Target, an exonuclease domain-containing protein: MPLNTDFMCFWWGGDSLLQSGLTKAVKESTVTLQQAEYEFLSFVRQQTPPGLCPLAGNSVHADKKFLDKYMPQFMKHLHYRIIDVSTVKELCRRWYPEEYEFAPKKAASHRALDDISESIRELQFYRNNIFKKKTDEKKRKIMENGENEKTVS

Starting minibinder: SMAKSEGRKDLGFLRRAAKYSKLSKKSKKALKKLADKLEEYIENFPDDASEEEEVAMLLRAKTIFMRGVTILQRAGVDEETIRKLLKAQ

Co-folded model of the target and the binder:
């Protein structure tokens, strides 16, 4: 099961060294880099069904722009939409400022997994504490009973 | 080099994960195999690597690292424990 099944997405973050290097290396493609990309894409294909999982992360719209250009085979495997936690964060900051103050704080870290883990925790906080809960069982049962009474007549 | 330094951090995580007491023998063995593979890449990484070789190393390390995280998740290790293994010394 990928990093987090609740969101059915591929989490990305903290990859500034990789991205800057890919920009420079595109001019000098070698067998070594081609093999590394193949191995990465093979892993991604083993973890996610084709076309189903969007790219997810903080400020991931910038990463998507870069990845579309430099790793198009990887991006073709993903769903075209993104889950950008920074957008949800900005809306929550504006619409729910009091609740937003309790959101998990980011640590000063440059590691990719720390960024991914913090993004997941942040999005889970918004889902669990700010977003409306799913339609409850009581409301669903009222709708079902109404249908049954209608068909009985 | 930056790629070599980043690779060593990921290697440390994989070695700690492979010793995590609550994992099955199968999971520990799989994590050790990933760590051994990453260590081989680091040991064979040239001191005078080109920028392209640096990028290839970063991408290979990322792939091995993500495989290691996947093993932990499939073994039922929660995210907080994975974060502790990442940051432990």

All structures and mutation effects described here were computed, and none was measured by experiment.

## Mutant 1

The binder mutations Leu58Tyr and Arg67Val greatly reduced predicted binding. Leu58 had rested against target Leu17 and Leu18, while Arg67 had lain on target Phe43 and hydrogen-bonded to Gln46. A valine side chain cannot form that bond, but the mutant could not be placed reliably on the target, leaving the cause uncertain.

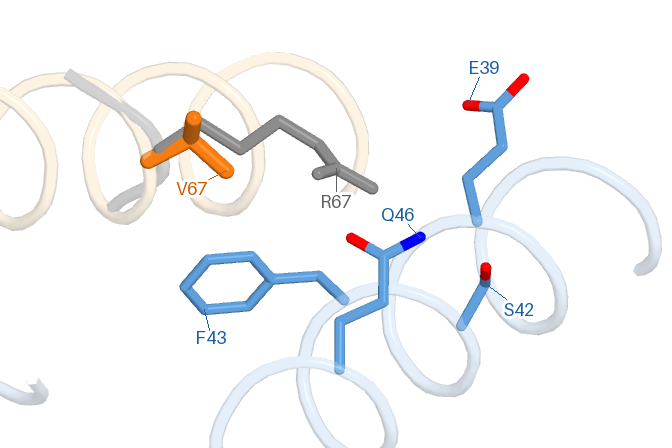
Arg67Val overlaid on the parent's pose near target Phe43 and Gln46, with the old side chain gray, the new one orange and target residues blue. Only one of the repeated predictions is pictured each time, with dashes for its possible hydrogen bonds; a bond that most other predictions lack is treated as absent in the text.

## Mutant 2

Glu6Met with Arg83Asn was predicted to weaken binding sharply. Glu6 had touched target Leu17, and Arg83 had hydrogen-bonded to target Ser117. The shorter asparagine may have fallen out of reach, although no dependable model of the complex emerged to confirm this.

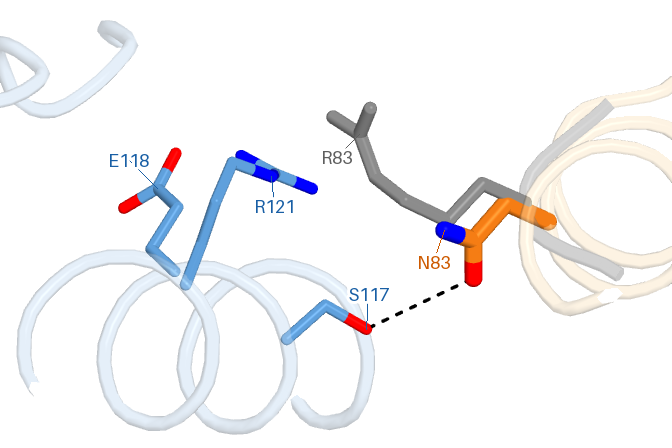
Arg83Asn beside target Ser117, Glu118 and Arg121.

## Mutant 3

Predicted binding was much reduced by Thr70Asp and Lys87Asp. Thr70 had only grazed target Met1, Phe43 and Gln47, as Lys87 had target Asp114. The mutant's binding mode was unresolved, but negative charges near an aromatic ring and an acidic side chain were plausible liabilities.

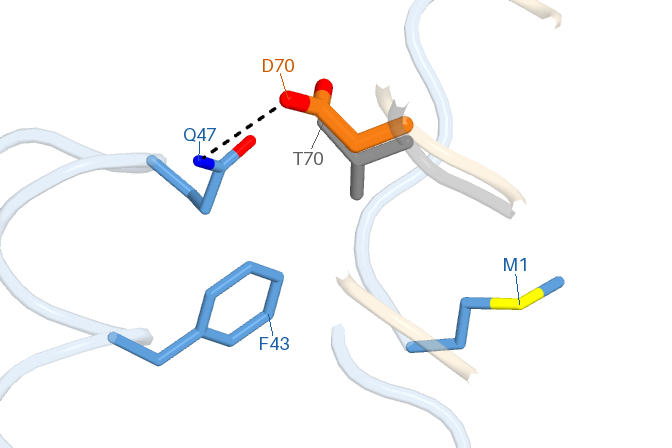
Thr70Asp near target Met1, Phe43 and Gln47.

## Mutant 4

Together, Asp10Leu and Arg60Phe strongly reduced predicted binding. Asp10 had formed a salt bridge with target Arg111, and Arg60 another with target Glu39. Leu10 found no lasting partner and Phe60 merely brushed target Ala36, suggesting that the hydrophobic replacements offered little in return for the lost charge pairs.

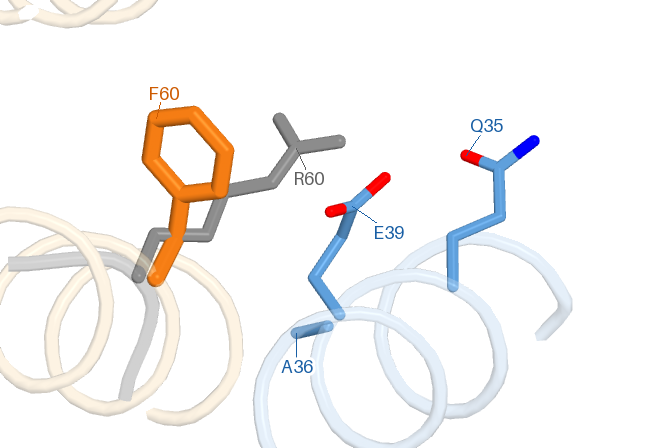
Arg60Phe with target Gln35, Ala36 and Glu39.

## Mutant 5

Leu58Ser and Leu86Tyr improved predicted binding, and this mutant became the parent sequence. On the binder's fourth helix, Tyr86 kept leucine's packing against target Arg111, Leu113 and Asp114, and added hydrogen bonds to Arg111 and the backbone of Ala112 and Leu113. Ser58 gave up most of leucine's contact with target Leu17 and Leu18. Tyrosine, which combines a broad ring with a hydroxyl, was thus the likelier contributor, though neither mutation was tested alone.

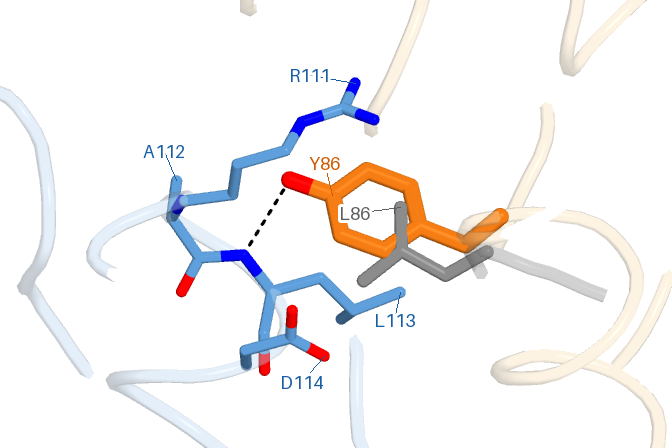
Leu86Tyr among target Arg111, Ala112, Leu113 and Asp114.

## Mutant 6

With Glu52Asp and Ala56Ile, both early in the binder's third helix, predicted binding was essentially unchanged. Glu52 had contacted target Val26 and Thr30, whereas Asp52 scarcely reached Val26. Ile56 kept alanine's contact with target Thr32 and added Leu33, so a small gain may have offset a small loss. The parent sequence was retained.

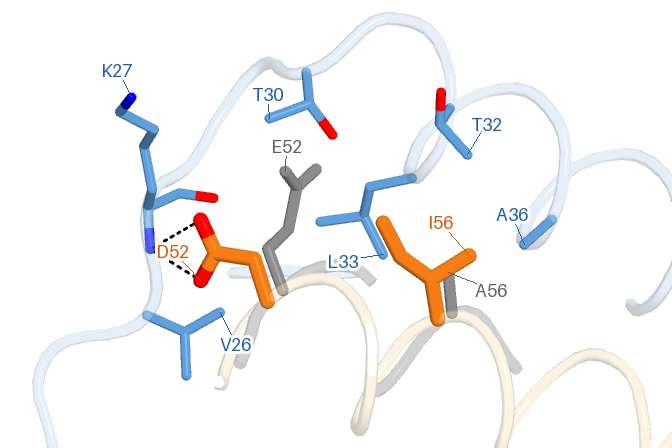
Glu52Asp and Ala56Ile near target Val26, Thr30, Thr32 and Leu33.

## Mutant 7

Arg60Leu and the reversion Tyr86Leu were predicted to weaken binding substantially. Leu60 still touched target Ala36 and Glu39 but could not form the salt bridge. Leu86 retained only target Leu113, without tyrosine's hydrogen bonds. The binder also shifted, consistent with these polar contacts helping to hold it in place.

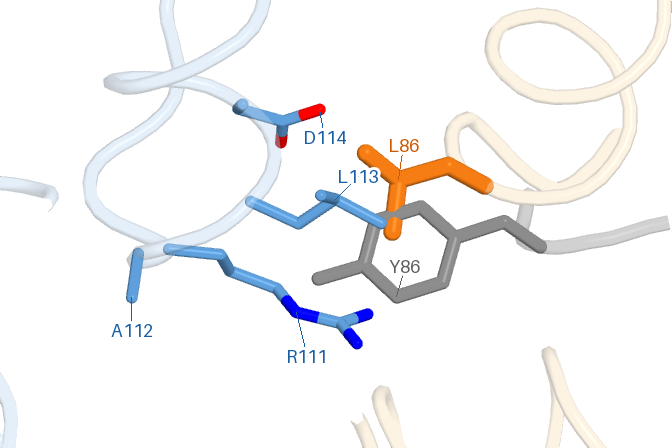
Tyr86Leu beside target Arg111, Ala112, Leu113 and Asp114.

## Mutant 8

Asp10Glu and Glu52Met left predicted binding about the same and were not carried forward. Neither acid at binder position 10 engaged the target consistently. Met52 exchanged target Val26 and Thr30 for Ala25, Glu28 and Leu33, with a backbone hydrogen bond to Glu28, suggesting that this region could accommodate more than one arrangement.

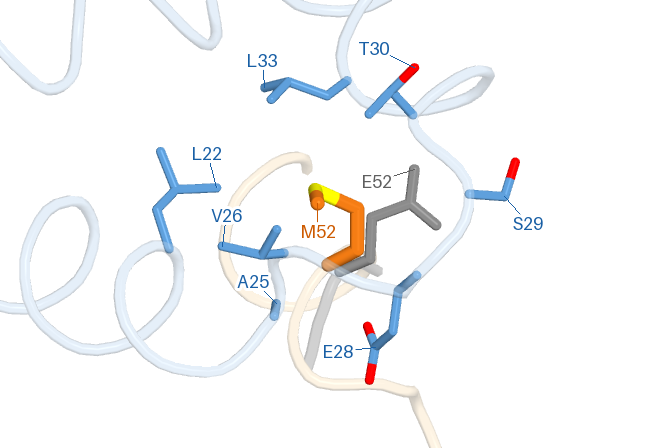
Glu52Met with target Ala25, Val26, Glu28, Thr30 and Leu33.

## Mutant 9

Combining Arg67Ile with Gln73Tyr greatly reduced predicted binding. Position 67 lost target Phe43 and the hydrogen bond to Gln46, meeting Val44 instead. Position 73 left target Pro2 and Leu3 for Ile120. The binder moved, and its Leu59 and Arg60 came off target Ala36, so the new contacts probably reflected a poorly seated third helix.

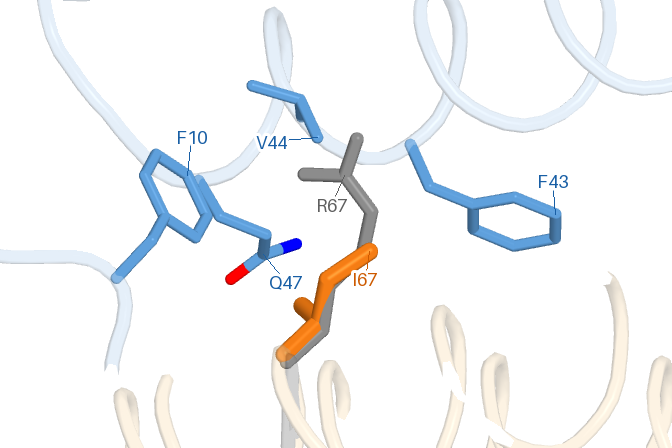
Arg67Ile, with the parent overlaid on the new pose, near target Phe10, Phe43, Val44 and Gln47.

## Mutant 10

Thr63Asp plus Arg83Asn was predicted to weaken binding severely. Thr63 had sat against target Phe40, a nonpolar neighbor unlikely to welcome a carboxylate. In the parent sequence, Arg83 formed a salt bridge with target Asp114, which neutral asparagine could not replace. Either mutation may have mattered, but the mutant's placement was too uncertain to tell.

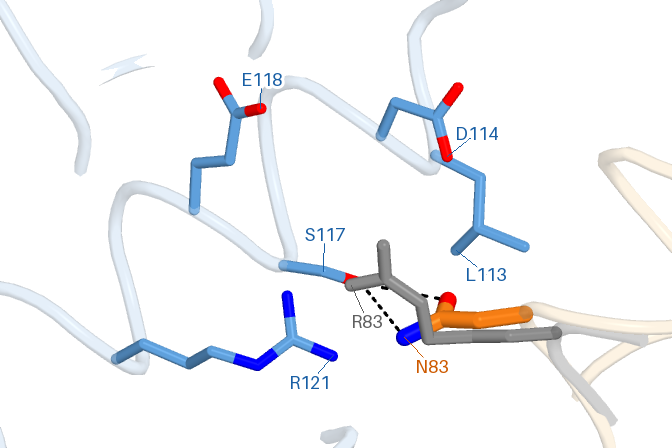
Arg83Asn near target Asp114, Ser117 and Arg121.

## Mutant 11

Met2Tyr and Ala56Arg brought a large reduction in predicted binding. Position 2 moved from target Leu17 to Ser16, while Arg56 still touched target Thr32. Nearby, binder Val55 lost target Gly21 and binder Arg60 lost target Ala36. Since isoleucine had been tolerated at position 56, arginine's length or charge may have disturbed the fit.

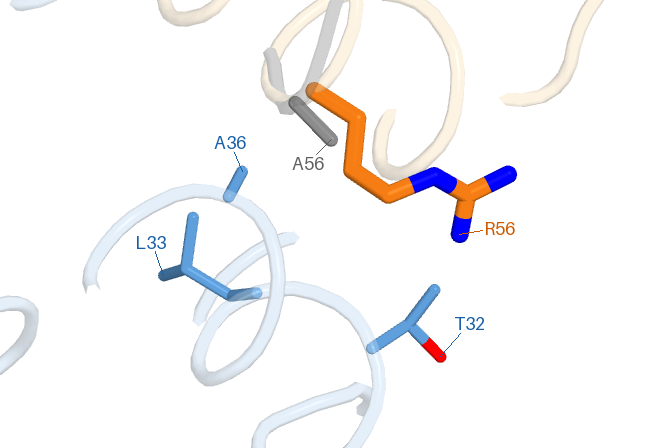
Ala56Arg beside target Thr32, Leu33 and Ala36.

## Mutant 12

After Met66Leu and Tyr86Trp, predicted binding was roughly unchanged, and the parent sequence stayed. Met66 had reached target Met1, Phe10, Phe40 and Phe43, of which leucine kept only Phe43. Trp86 preserved the packing against target Arg111, Leu113 and Asp114 without tyrosine's hydrogen bonds. Its larger ring may have compensated, but the contacts did not fully explain the tolerance.

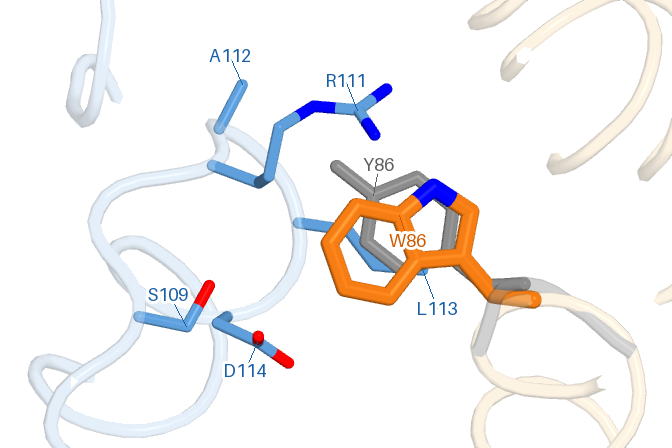
Tyr86Trp among target Arg111, Ala112, Leu113 and Asp114.

## Mutant 13

Glu52Ile and Lys62Phe were predicted to strengthen binding, and both entered the parent sequence. Ile52 kept target Val26, traded Thr30 for Leu33 and Tyr70, and made a backbone hydrogen bond to Glu28. Phe62 gave up lysine's contact with target Trp12 and salt bridge to Asp15, settling among Leu17, Phe40, Ala112 and Ile116. That nonpolar pocket plausibly suited an aromatic ring better than a charge, although the mutations' separate effects were unknown.

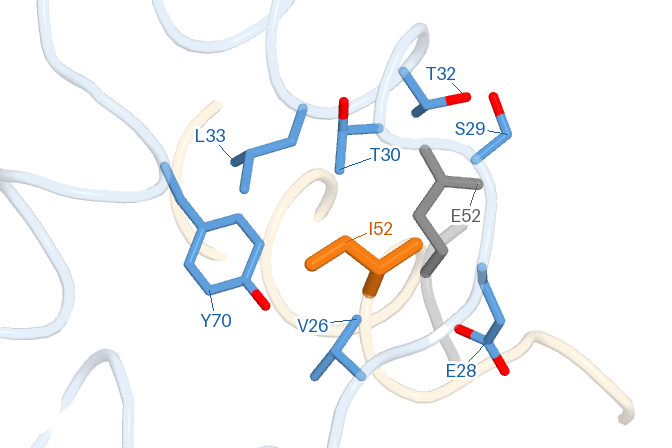
Glu52Ile with target Val26, Glu28, Thr30, Leu33 and Tyr70.

## Mutant 14

Introducing Thr63Trp and Arg83Trp sharply reduced predicted binding. Tryptophan may have been too bulky for threonine's place against target Phe40, and at position 83 it could not reproduce arginine's salt bridge with target Asp114. No trustworthy bound structure was obtained to distinguish these explanations.

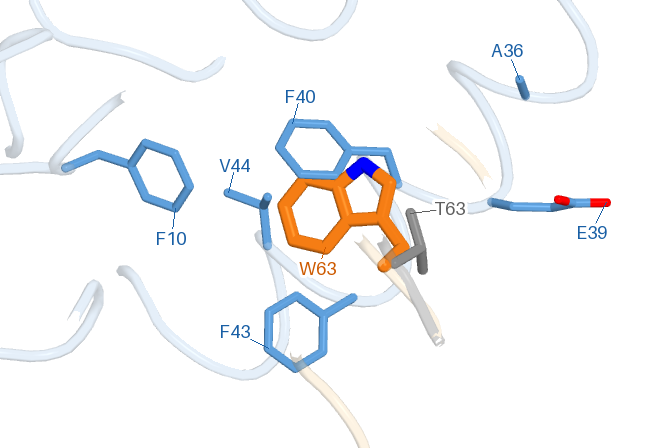
Thr63Trp overlaid on the parent's pose near target Glu39, Phe40 and Phe43.

## Mutant 15

Predicted binding was little changed by Arg60His and Glu79Tyr, and neither was kept. His60 stayed against target Ala36 and Glu39 without the salt bridge. Glu79 had hardly reached the target, whereas Tyr79 contacted its Leu3 and hydrogen-bonded to its Ser117. Binder Arg83 meanwhile lost its bonds to target Asp114 and Ser117, so gains and losses may have canceled.

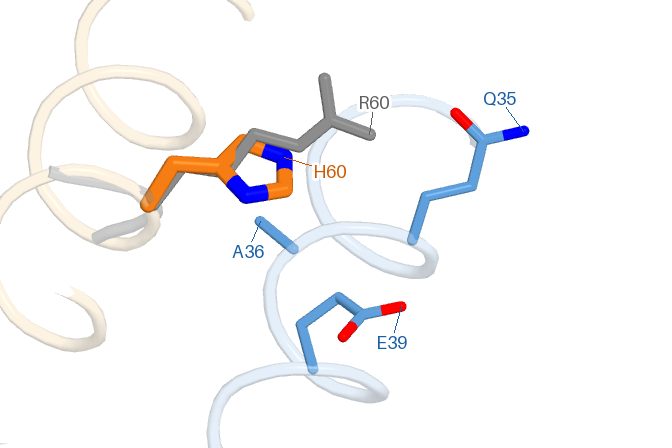
Arg60His beside target Gln35, Ala36 and Glu39.

## Mutant 16

Glu51Pro and the reversion Ile52Glu improved predicted binding, giving a new parent sequence. Position 51 moved from target Gly21 to Ala25 and Val26. Glu52 gave up isoleucine's contacts with target Leu33 and Tyr70 but hydrogen-bonded to the backbone of Lys27 and Glu28, despite the latter's like charge. Binder Glu54 also gained target Leu22. Proline often suits the start of a helix and may have helped position its neighbors against this target loop.

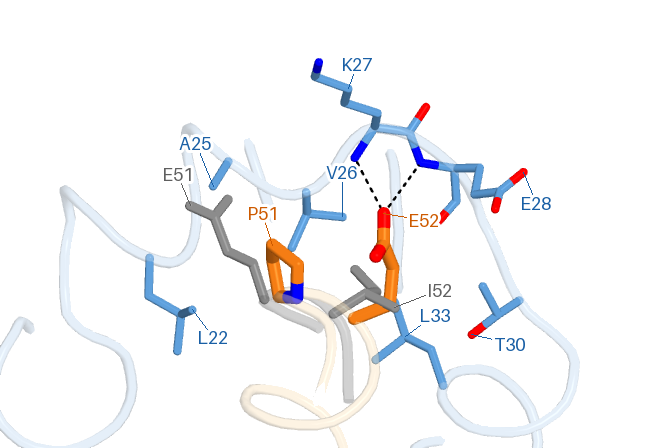
Glu51Pro and Ile52Glu near target Ala25, Val26, Lys27 and Glu28.

## Mutant 17

Glu52Arg with Glu54Gln was predicted to weaken binding greatly. Arg52 lost the hydrogen bonds to the target loop and touched only its Val31, forming no salt bridge with its Glu28. Gln54 left target Leu22, and binder Pro51 lost target Val26, suggesting that the start of the helix had loosened.

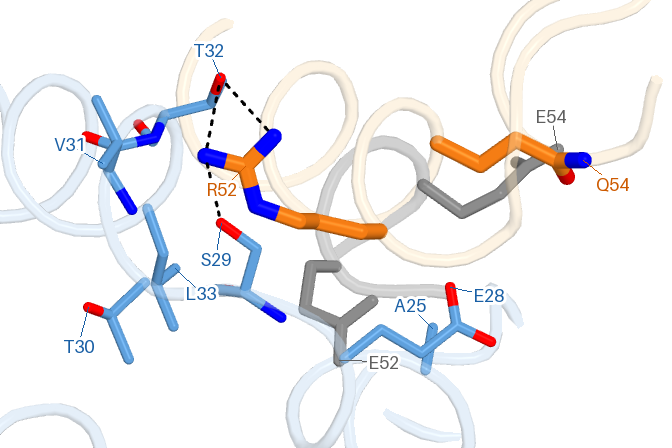
Glu52Arg and Glu54Gln near target Glu28, Thr30 and Val31.

## What the predictions favored

Mutant 16 was the best design overall, with predicted binding much improved over the start. It carried Glu51Pro, Leu58Ser, Lys62Phe and Leu86Tyr.

Final sequence: SMAKSEGRKDLGFLRRAAKYSKLSKKSKKALKKLADKLEEYIENFPDDASPEEEVAMSLRAFTIFMRGVTILQRAGVDEETIRKLYKAQ

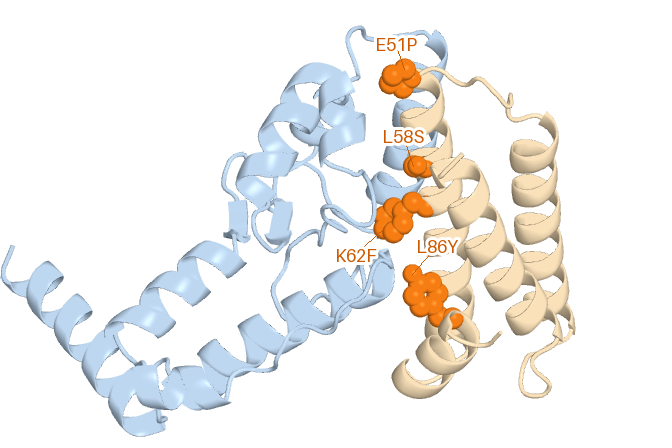
The final complex, with the target pale blue, the binder pale orange and side chains that differ from the start as orange spheres.

Because mutations came in pairs, preferences at individual positions remained inferences. The predictions favored a largely nonpolar face on the binder's third helix, with Val55, Leu59, Phe62 and Met66 covering a target surface that included Leu33, Phe40 and Phe43. They also favored a compact, uncharged Thr63, and alanine or isoleucine at position 56. At the helix's start, Pro51 with Glu52 best suited the target loop around Val26, although position 52 accepted several side chains. On the fourth helix, position 86 favored an aromatic ring, tyrosine or tryptophan, against target Arg111 and Leu113.

Around this core, the predictions favored binder Arg60 facing target Glu39, binder Arg67 facing target Phe43 and Gln46, and binder Arg83 and Lys87 facing target Asp114. They argued against acids at binder positions 63, 70 and 87, tryptophan at 63, arginine at 52 or 56, hydrophobic replacements for Arg60 or Arg67, and loss of Arg83.